# Nanobody mutations at a helical surface of Pcc1

A helical protein surface that mixes greasy and polar side chains poses a double problem: a binder must cover the nonpolar groups without crowding them, while leaving the polar ones with hydrogen-bond partners. Here the surface belonged to the transcription factor Pcc1 from a Candidatus Aenigmatarchaeota archaeon, and the binder was a nanobody. All structures and effects on binding were computed from predicted models of the interface, not measured.

Target sequence, possibly a single domain: MHEATLILKCSRPELVKQSLEPDIKNDETVETVLNVKNDVLEIVIKSKKLNYLKAVINSYISTVNMLEEVDKIG

Starting nanobody: QVQLQESGGGLVEAGGSLRLSCLGSGLISSFNVMGWFRQAPGKEREFVASILSIGGRTNYADSVKGRFTISRDNAKNTVYLQMSSLKPEDTAVYYCAGASAFGPAVWGQGTQVTVSS

This is the structural model for those sequences.
């Protein structure tokens, strides 16, 4: 079981958590837990396969990147 | 670099429907997430909907849940926003966006949606 923890400083971590909401899919190959602490979003990801872990990490970083770009524009 | 072009905007009566399309100049599968945002006059651009490349997980702003559906067709290299039960409050310029972990988000130029009462 591979595990990664992402600690992401976000301007709107509750909005980002809502956008990533973990209740959509519990998957036997990937488990994700989201926690908000002050201005930080913590994402704990567990996967049986390293390539799935890599892909899920990239997806979450990309989502945060997009939402932070909205703050810069807005 | 993939470029994004929106289409399908226009004038529509309240209660009506529109389908927005976002066509990529290159493979949209290169993005980890794609989404729709909107900006009404005098307001900040706001999140509408997103779709992840892995598993196709979707998310929606509360104001559009149950009325809007985001979907992706990789064979046509297009992301859609199906809008139903439209309200005057949905009037805005709608922007398509895509992002990956390593670089700035890519934005389309926008398409106007106007909902008349």
């Amino acid at each position: 079981m591979h595990e990664a923890t992402l600690i992401l400083k976000c301007s709107r971590p509750e909005l980002v958590k809502q956008s990533l909401e973990p209740d959509i899919k519990n998957d036997e190959t990937v488990e994700t837990v989201l926690n908000v602490k002050n201005d930080v979003l913590e994402i704990v990801i567990k996967s049986k396969k390293l390539n799935y872990l890599k892909a899920v990490i990239n997806s979450y970083i990309s989502t945060v990147n997009m939402l932070e770009e909205v703050d810069k524009i807005g | 670099q993939v470029q994004l072009q929106e289409s399908g905007g226009g004038l529509v009566e309240a209660g009506g429907s529109l389908r927005l399309s976002c066509l990529g100049s290159g493979l949209i599968s290169s993005f980890n997430v794609m989404g729709w945002f909107r900006q009404a006059p005098g307001k900040e651009r706001e999140f509408v909907a997103s779709i992840l490349s892995i598993g196709g997980r979707t998310n929606y702003a509360d104001s559009v849940k149950g009325r809007f559906t985001i979907s992706r067709d990789n064979a046509k290299n297009t992301v859609y926003l199906q809008m139903s039960s439209l309200k005057p409050e949905d009037t805005a310029v709608y922007y398509c966006a895509g992002a990956s972990a390593f670089g700035p988000a890519v934005w389309g130029q926008g398409t106007q949606v106007t909902v008349s009462s």

Residues are numbered sequentially along each chain, not by an antibody scheme. Mutations always refer to the nanobody, and each variant was compared with the parent sequence, the best design up to that point.

## CDR3 and its neighbors along the target helix

A99L/A101S/G103S was predicted to bind worse. In the parent sequence, CDR3 residue A99 lay against target S62 and M66, A101 touched target I61, and the backbones of A101 and G103 hydrogen-bonded to target S62 and N65. The variant could not be placed reliably, but a loop this close to the helix may have had little room for larger side chains.

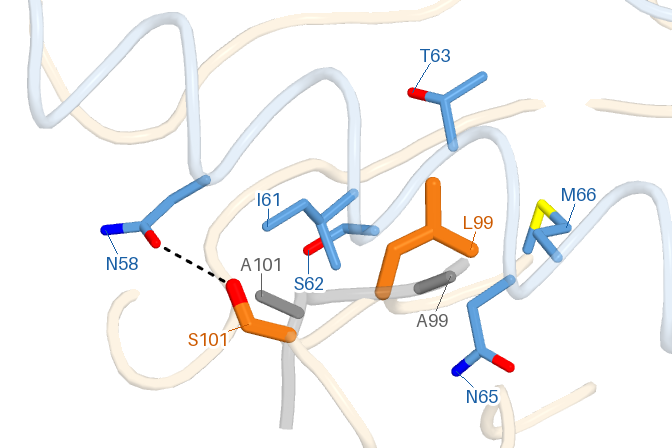
A99L and A101S near target I61, S62 and M66, with old side chains gray, new ones orange and target residues blue. Dashes in these pictures mark polar contacts in a single prediction; the text counts only contacts that most of the models share.

R57G/P104R left predicted binding about the same. Binder R57 in CDR2 had only grazed target P22, I24 and Y60, and P104 in CDR3 had brushed target N65 and E69. Neither seemed to contribute much at this stage, although the variant's pose was uncertain.

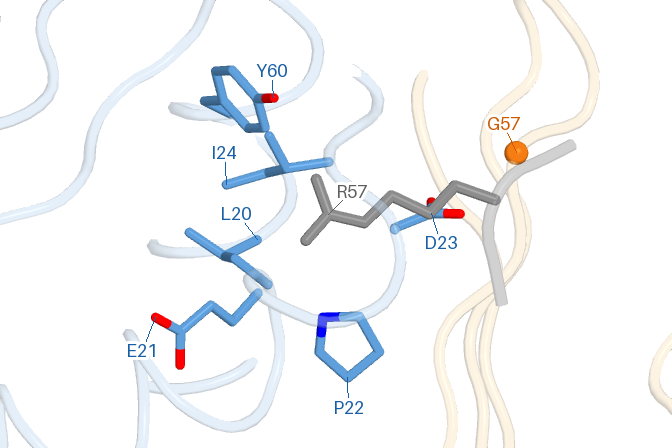
R57G near target P22, I24 and Y60.

For N32H/A99R/G103D, the prediction was worse binding. CDR1 residue N32 had rested against target N58, S59 and S62, hydrogen-bonding to S62. No dependable pose emerged; plausibly, bulky or charged replacements fitted poorly where small residues had met the helix.

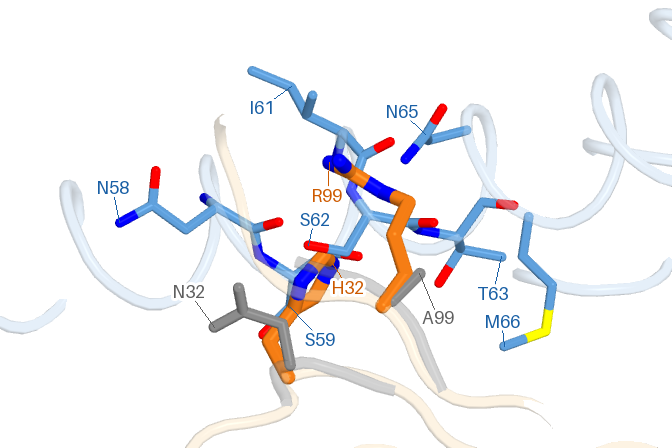
N32H and A99R, laid onto the earlier design's pose, near target N58, S62 and M66.

A97D/S100T/P104F was also predicted to bind worse. Binder A97 had contacted target M66, and the S100 backbone had hydrogen-bonded to target S62 and N65. A carboxylate beside methionine could have been costly, but the new contacts were unresolved and no single mutation could be blamed.

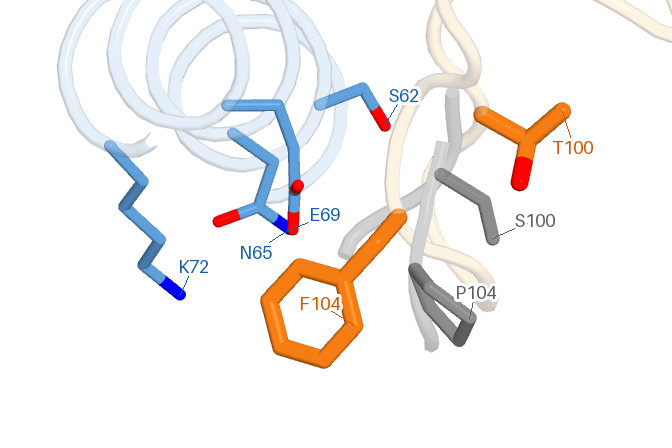
S100T and P104F near target S62, N65 and E69.

Worse binding was predicted for N32L/R57K/N59D, which yielded no trustworthy model of the complex. Leucine could not reproduce the side-chain hydrogen bonding of binder N32. Aspartate, unlike binder N59, could not donate a side-chain hydrogen bond to the backbone of target S19. Either change may have mattered.

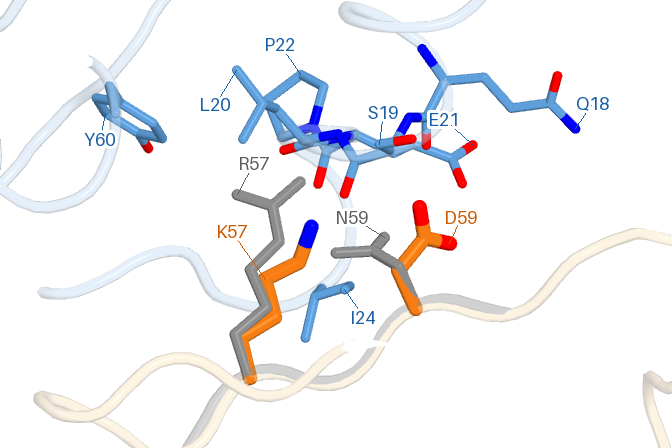
R57K and N59D, laid onto the earlier design's pose, near target S19, P22 and Y60.

G35A/G98D likewise was predicted to bind worse. Both binder glycines, in CDR1 and CDR3, had been at the fringe of target M66. The variant's placement was unclear, but added side chains, especially a charged one, may have intruded on the space around that methionine.

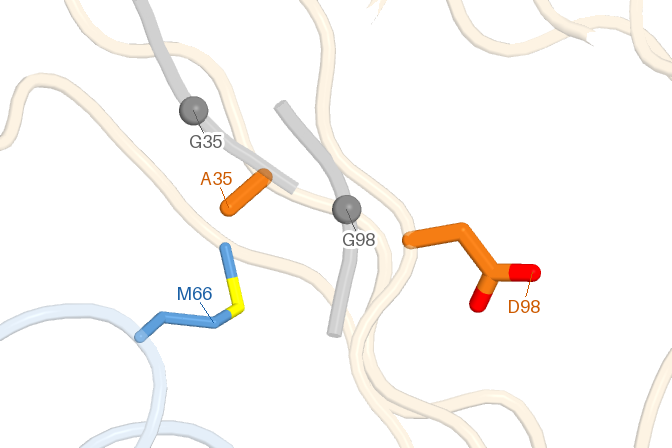
G35A and G98D near target M66.

## CDR2 and the flanking loops

L52F/G55I was predicted to bind better and became the parent sequence. Binder L52 had scarcely reached target S59 and T63, whereas F52 settled against target S59 and Y60. Binder G55 had made no lasting contact, whereas I55 met target V30, Y52 and V56. The larger side chains appeared to cover a nonpolar patch that had been left open. Nearby, binder R57 gained a hydrogen bond to target T32, while binder N59 lost its bond to target S19.

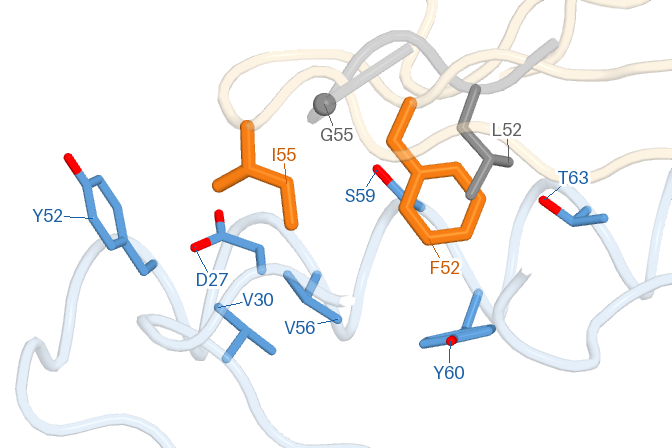
L52F and G55I among target V30, Y52, V56, S59 and Y60.

With N32D/R57G, the nanobody was predicted to bind worse. Binder D32 kept the hydrogen bond to target S62 but lost a backbone bond to target S59. Binder R57 had by now formed hydrogen bonds to target T32, Y60 and the V30 backbone, and glycine replaced none of them. This may explain why removing the arginine appeared costlier than before.

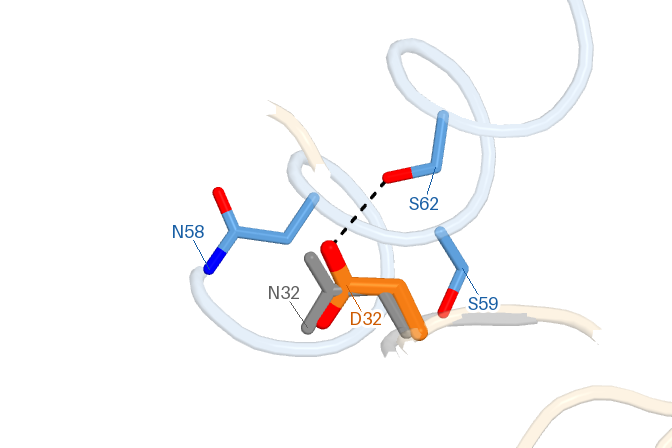
N32D near target N58, S59 and S62.

The prediction for I54V/A105V was better binding, and both mutations were carried forward. Binder V54 retained the contact with target A55 and added one with target Y52. In CDR3, A105 had made a backbone hydrogen bond to target E69; V105 instead nestled against target N65, M66 and E69, suggesting that a modestly larger nonpolar group suited this spot.

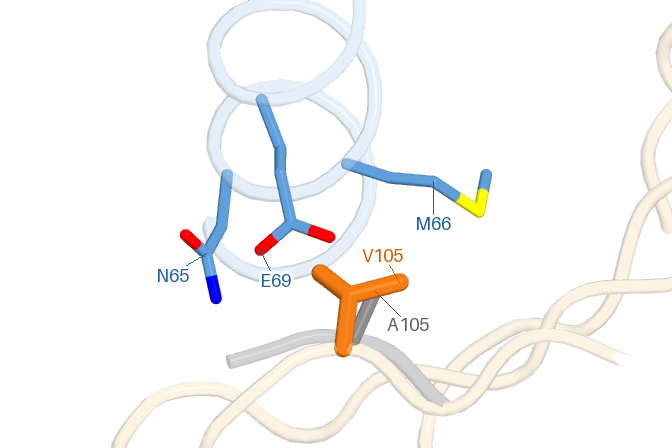
A105V beside target N65, M66 and E69.

F52Y/I55M/A99H was predicted to bind far worse. It added a hydroxyl to the ring facing target S59 and Y60, put a flexible chain beside target V30 and V56, and introduced an imidazole over target S62 and M66. Any of these could have upset a close fit, and no reliable pose was available to separate them.

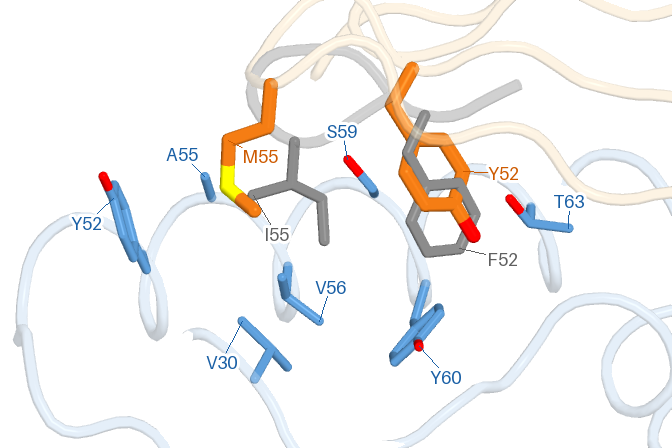
F52Y and I55M near target V30, V56, S59 and Y60.

The double reversion I55G/V105A was predicted to bind far worse as well. Binder G55 gave up the contacts with target V30 and V56. Binder A105 still touched target M66 and regained its backbone bond to E69, but no longer lay against N65. A new salt bridge between binder K65 and target D23 apparently did not compensate, supporting the value of the two branched side chains taken together.

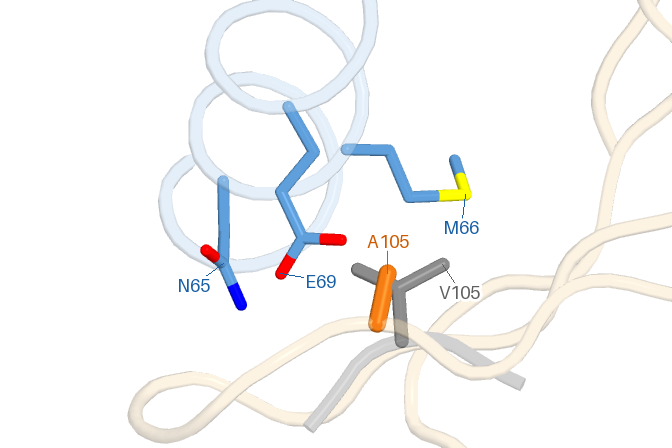
V105A beside target N65, M66 and E69.

Far worse binding was predicted for V33I/V54T/S100P. Binder V33 had sat against target S62 and M66, V54 against target Y52 and A55, and the S100 backbone had bonded to target S62. The complex could not be modelled with confidence. Extra bulk, a hydroxyl in a nonpolar contact, and proline's missing amide hydrogen were all possible causes.

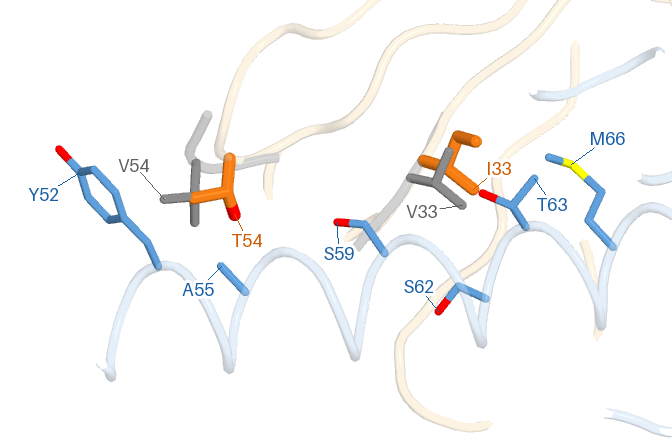
V33I and V54T near target Y52, A55, S62 and M66.

F52Y/S100D, too, was predicted to bind far worse, with its position on the target undetermined. Both variants containing F52Y had fared poorly, hinting that a hydroxyl was unwelcome near target S59 and Y60. The mutation was never tested alone, however, and the new charge beside target S62 could also have been responsible.

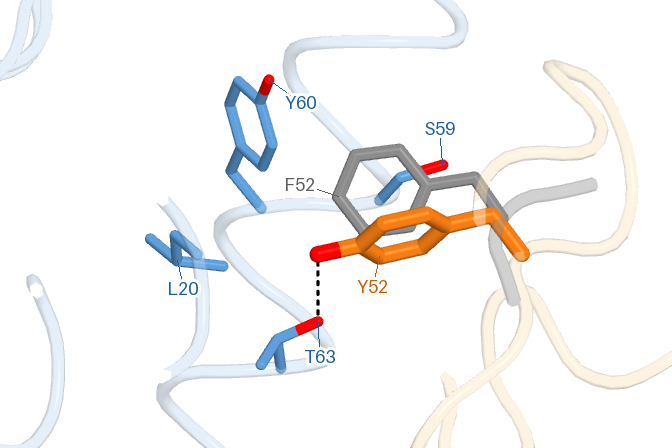
F52Y near target S59, Y60 and T63.

## The polar margins and the M66 patch

N32D/S100R/P104R was predicted to bind better and became the parent sequence. Binder D32 preserved the asparagine's contacts with target N58, S59 and S62, so aspartate was tolerable in this context. The R100 backbone bonded to target N65 as well as S62, while position 104 made no persistent contact before or after. The arginines may have complemented nearby acidic groups, but neither formed a salt bridge, and the contacts only partly explained the gain.

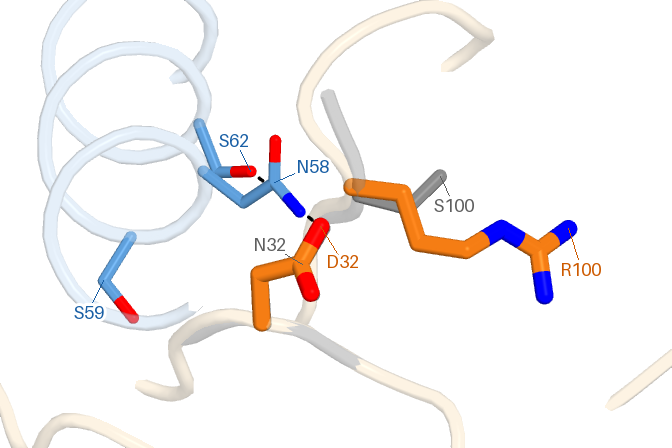
N32D and S100R near target N58, S59 and S62.

V54F/R57A/V105W gave a prediction of far worse binding and no credible pose. Large rings replaced the binder valines facing target A55 and target N65, M66 and E69, and may have overfilled those spaces. Alanine also removed the hydrogen-bonding side chain of binder R57.

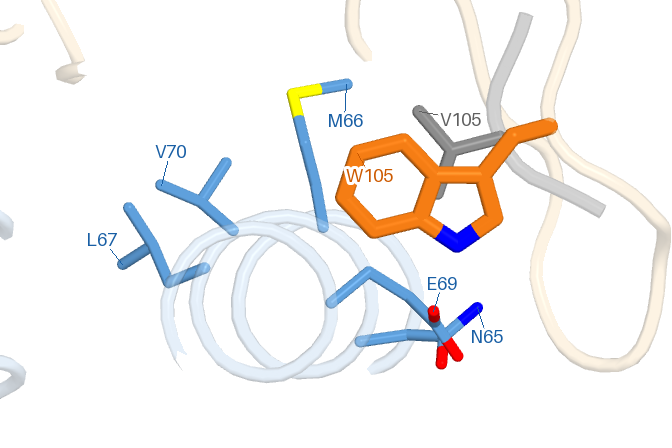
V105W near target N65, M66 and E69.

R57S/N59Y/F102D was predicted to bind better, and all three mutations were kept. Binder N59 had touched only target L20; Y59 lay against target L20 and D23 and hydrogen-bonded to target Y60. Binder S57 lost the arginine's bonds to target V30, T32 and Y60, and position 102 had no stable contact in either form. The tyrosine plausibly took over as the partner of target Y60, making the arginine dispensable, although its effect was not isolated.

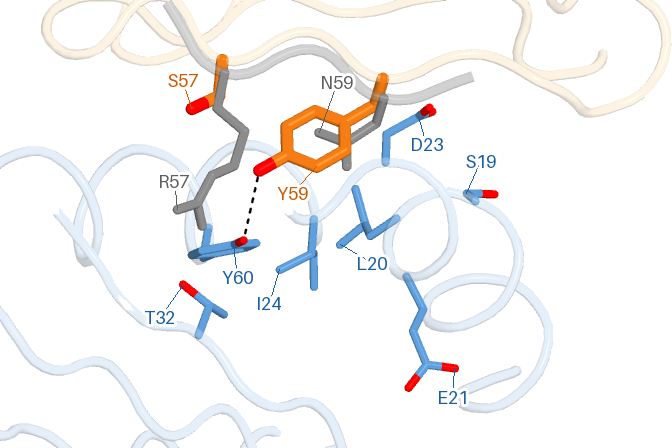
N59Y and R57S near target L20, D23, T32 and Y60.

I55M/A99D was predicted to bind far worse. Binder M55 kept the contact with target Y52 but lost V56. Binder D99 formed hydrogen bonds to target S62 and N65, yet binder D32 and R100 lost theirs to S62, and A97 lost contact with target M66. The aspartate appeared to displace existing interactions while putting a charge against the methionine.

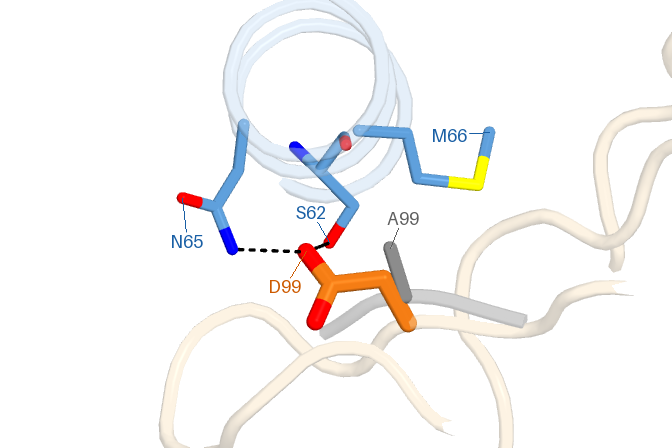
A99D beside target S62, N65 and M66.

## The assembled interface

The best design was the R57S/N59Y/F102D variant, which also carried N32D, L52F, I54V, G55I, S100R, P104R and A105V. It was predicted to bind far better than the starting nanobody, with a confidently modelled interface.

Final sequence: QVQLQESGGGLVEAGGSLRLSCLGSGLISSFDVMGWFRQAPGKEREFVASIFSVIGSTYYADSVKGRFTISRDNAKNTVYLQMSSLKPEDTAVYYCAGARADGRVVWGQGTQVTVSS

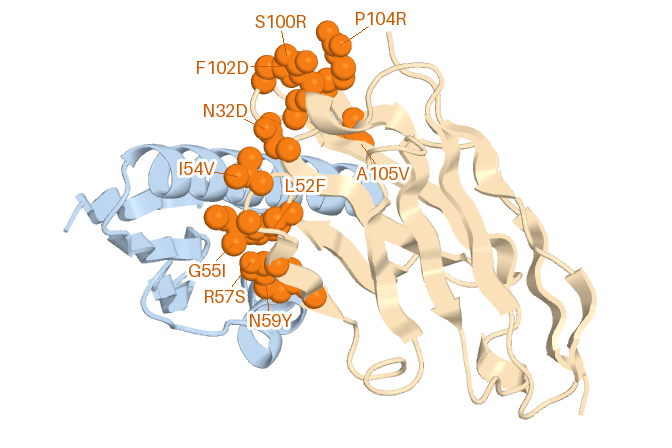
The final complex, with the target pale blue, the binder pale orange and side chains that differ from the start as orange spheres.

The predictions favored a close nonpolar cover for target M66, supplied by binder V33, F37, A97, A99 and V105. Framework residues F47 and W107 extended it to target L67 and V70. In CDR2, they favored phenylalanine at 52 against target S59 and Y60, valine at 54 against target A55, and isoleucine at 55 against target Y52 and V56. Tyrosine at binder position 59 offered both a ring for target L20 and a hydrogen bond for target Y60.

Target S62 and N65 were served by the CDR3 backbone around positions 100 and 101, with a short polar side chain at binder position 32 also bonding to S62. Salt bridges lay at the edges, from binder E44 to target R12 and from binder K65 to target D23.

The predictions argued against enlarging binder A99, since every variant that did so fared worse. Variants with charges beside target M66, tyrosine at binder position 52, methionine or glycine in place of I55, or large rings at 54 and 105 were also disfavored. Because mutations were always combined, these cautions apply most firmly to the combinations tested.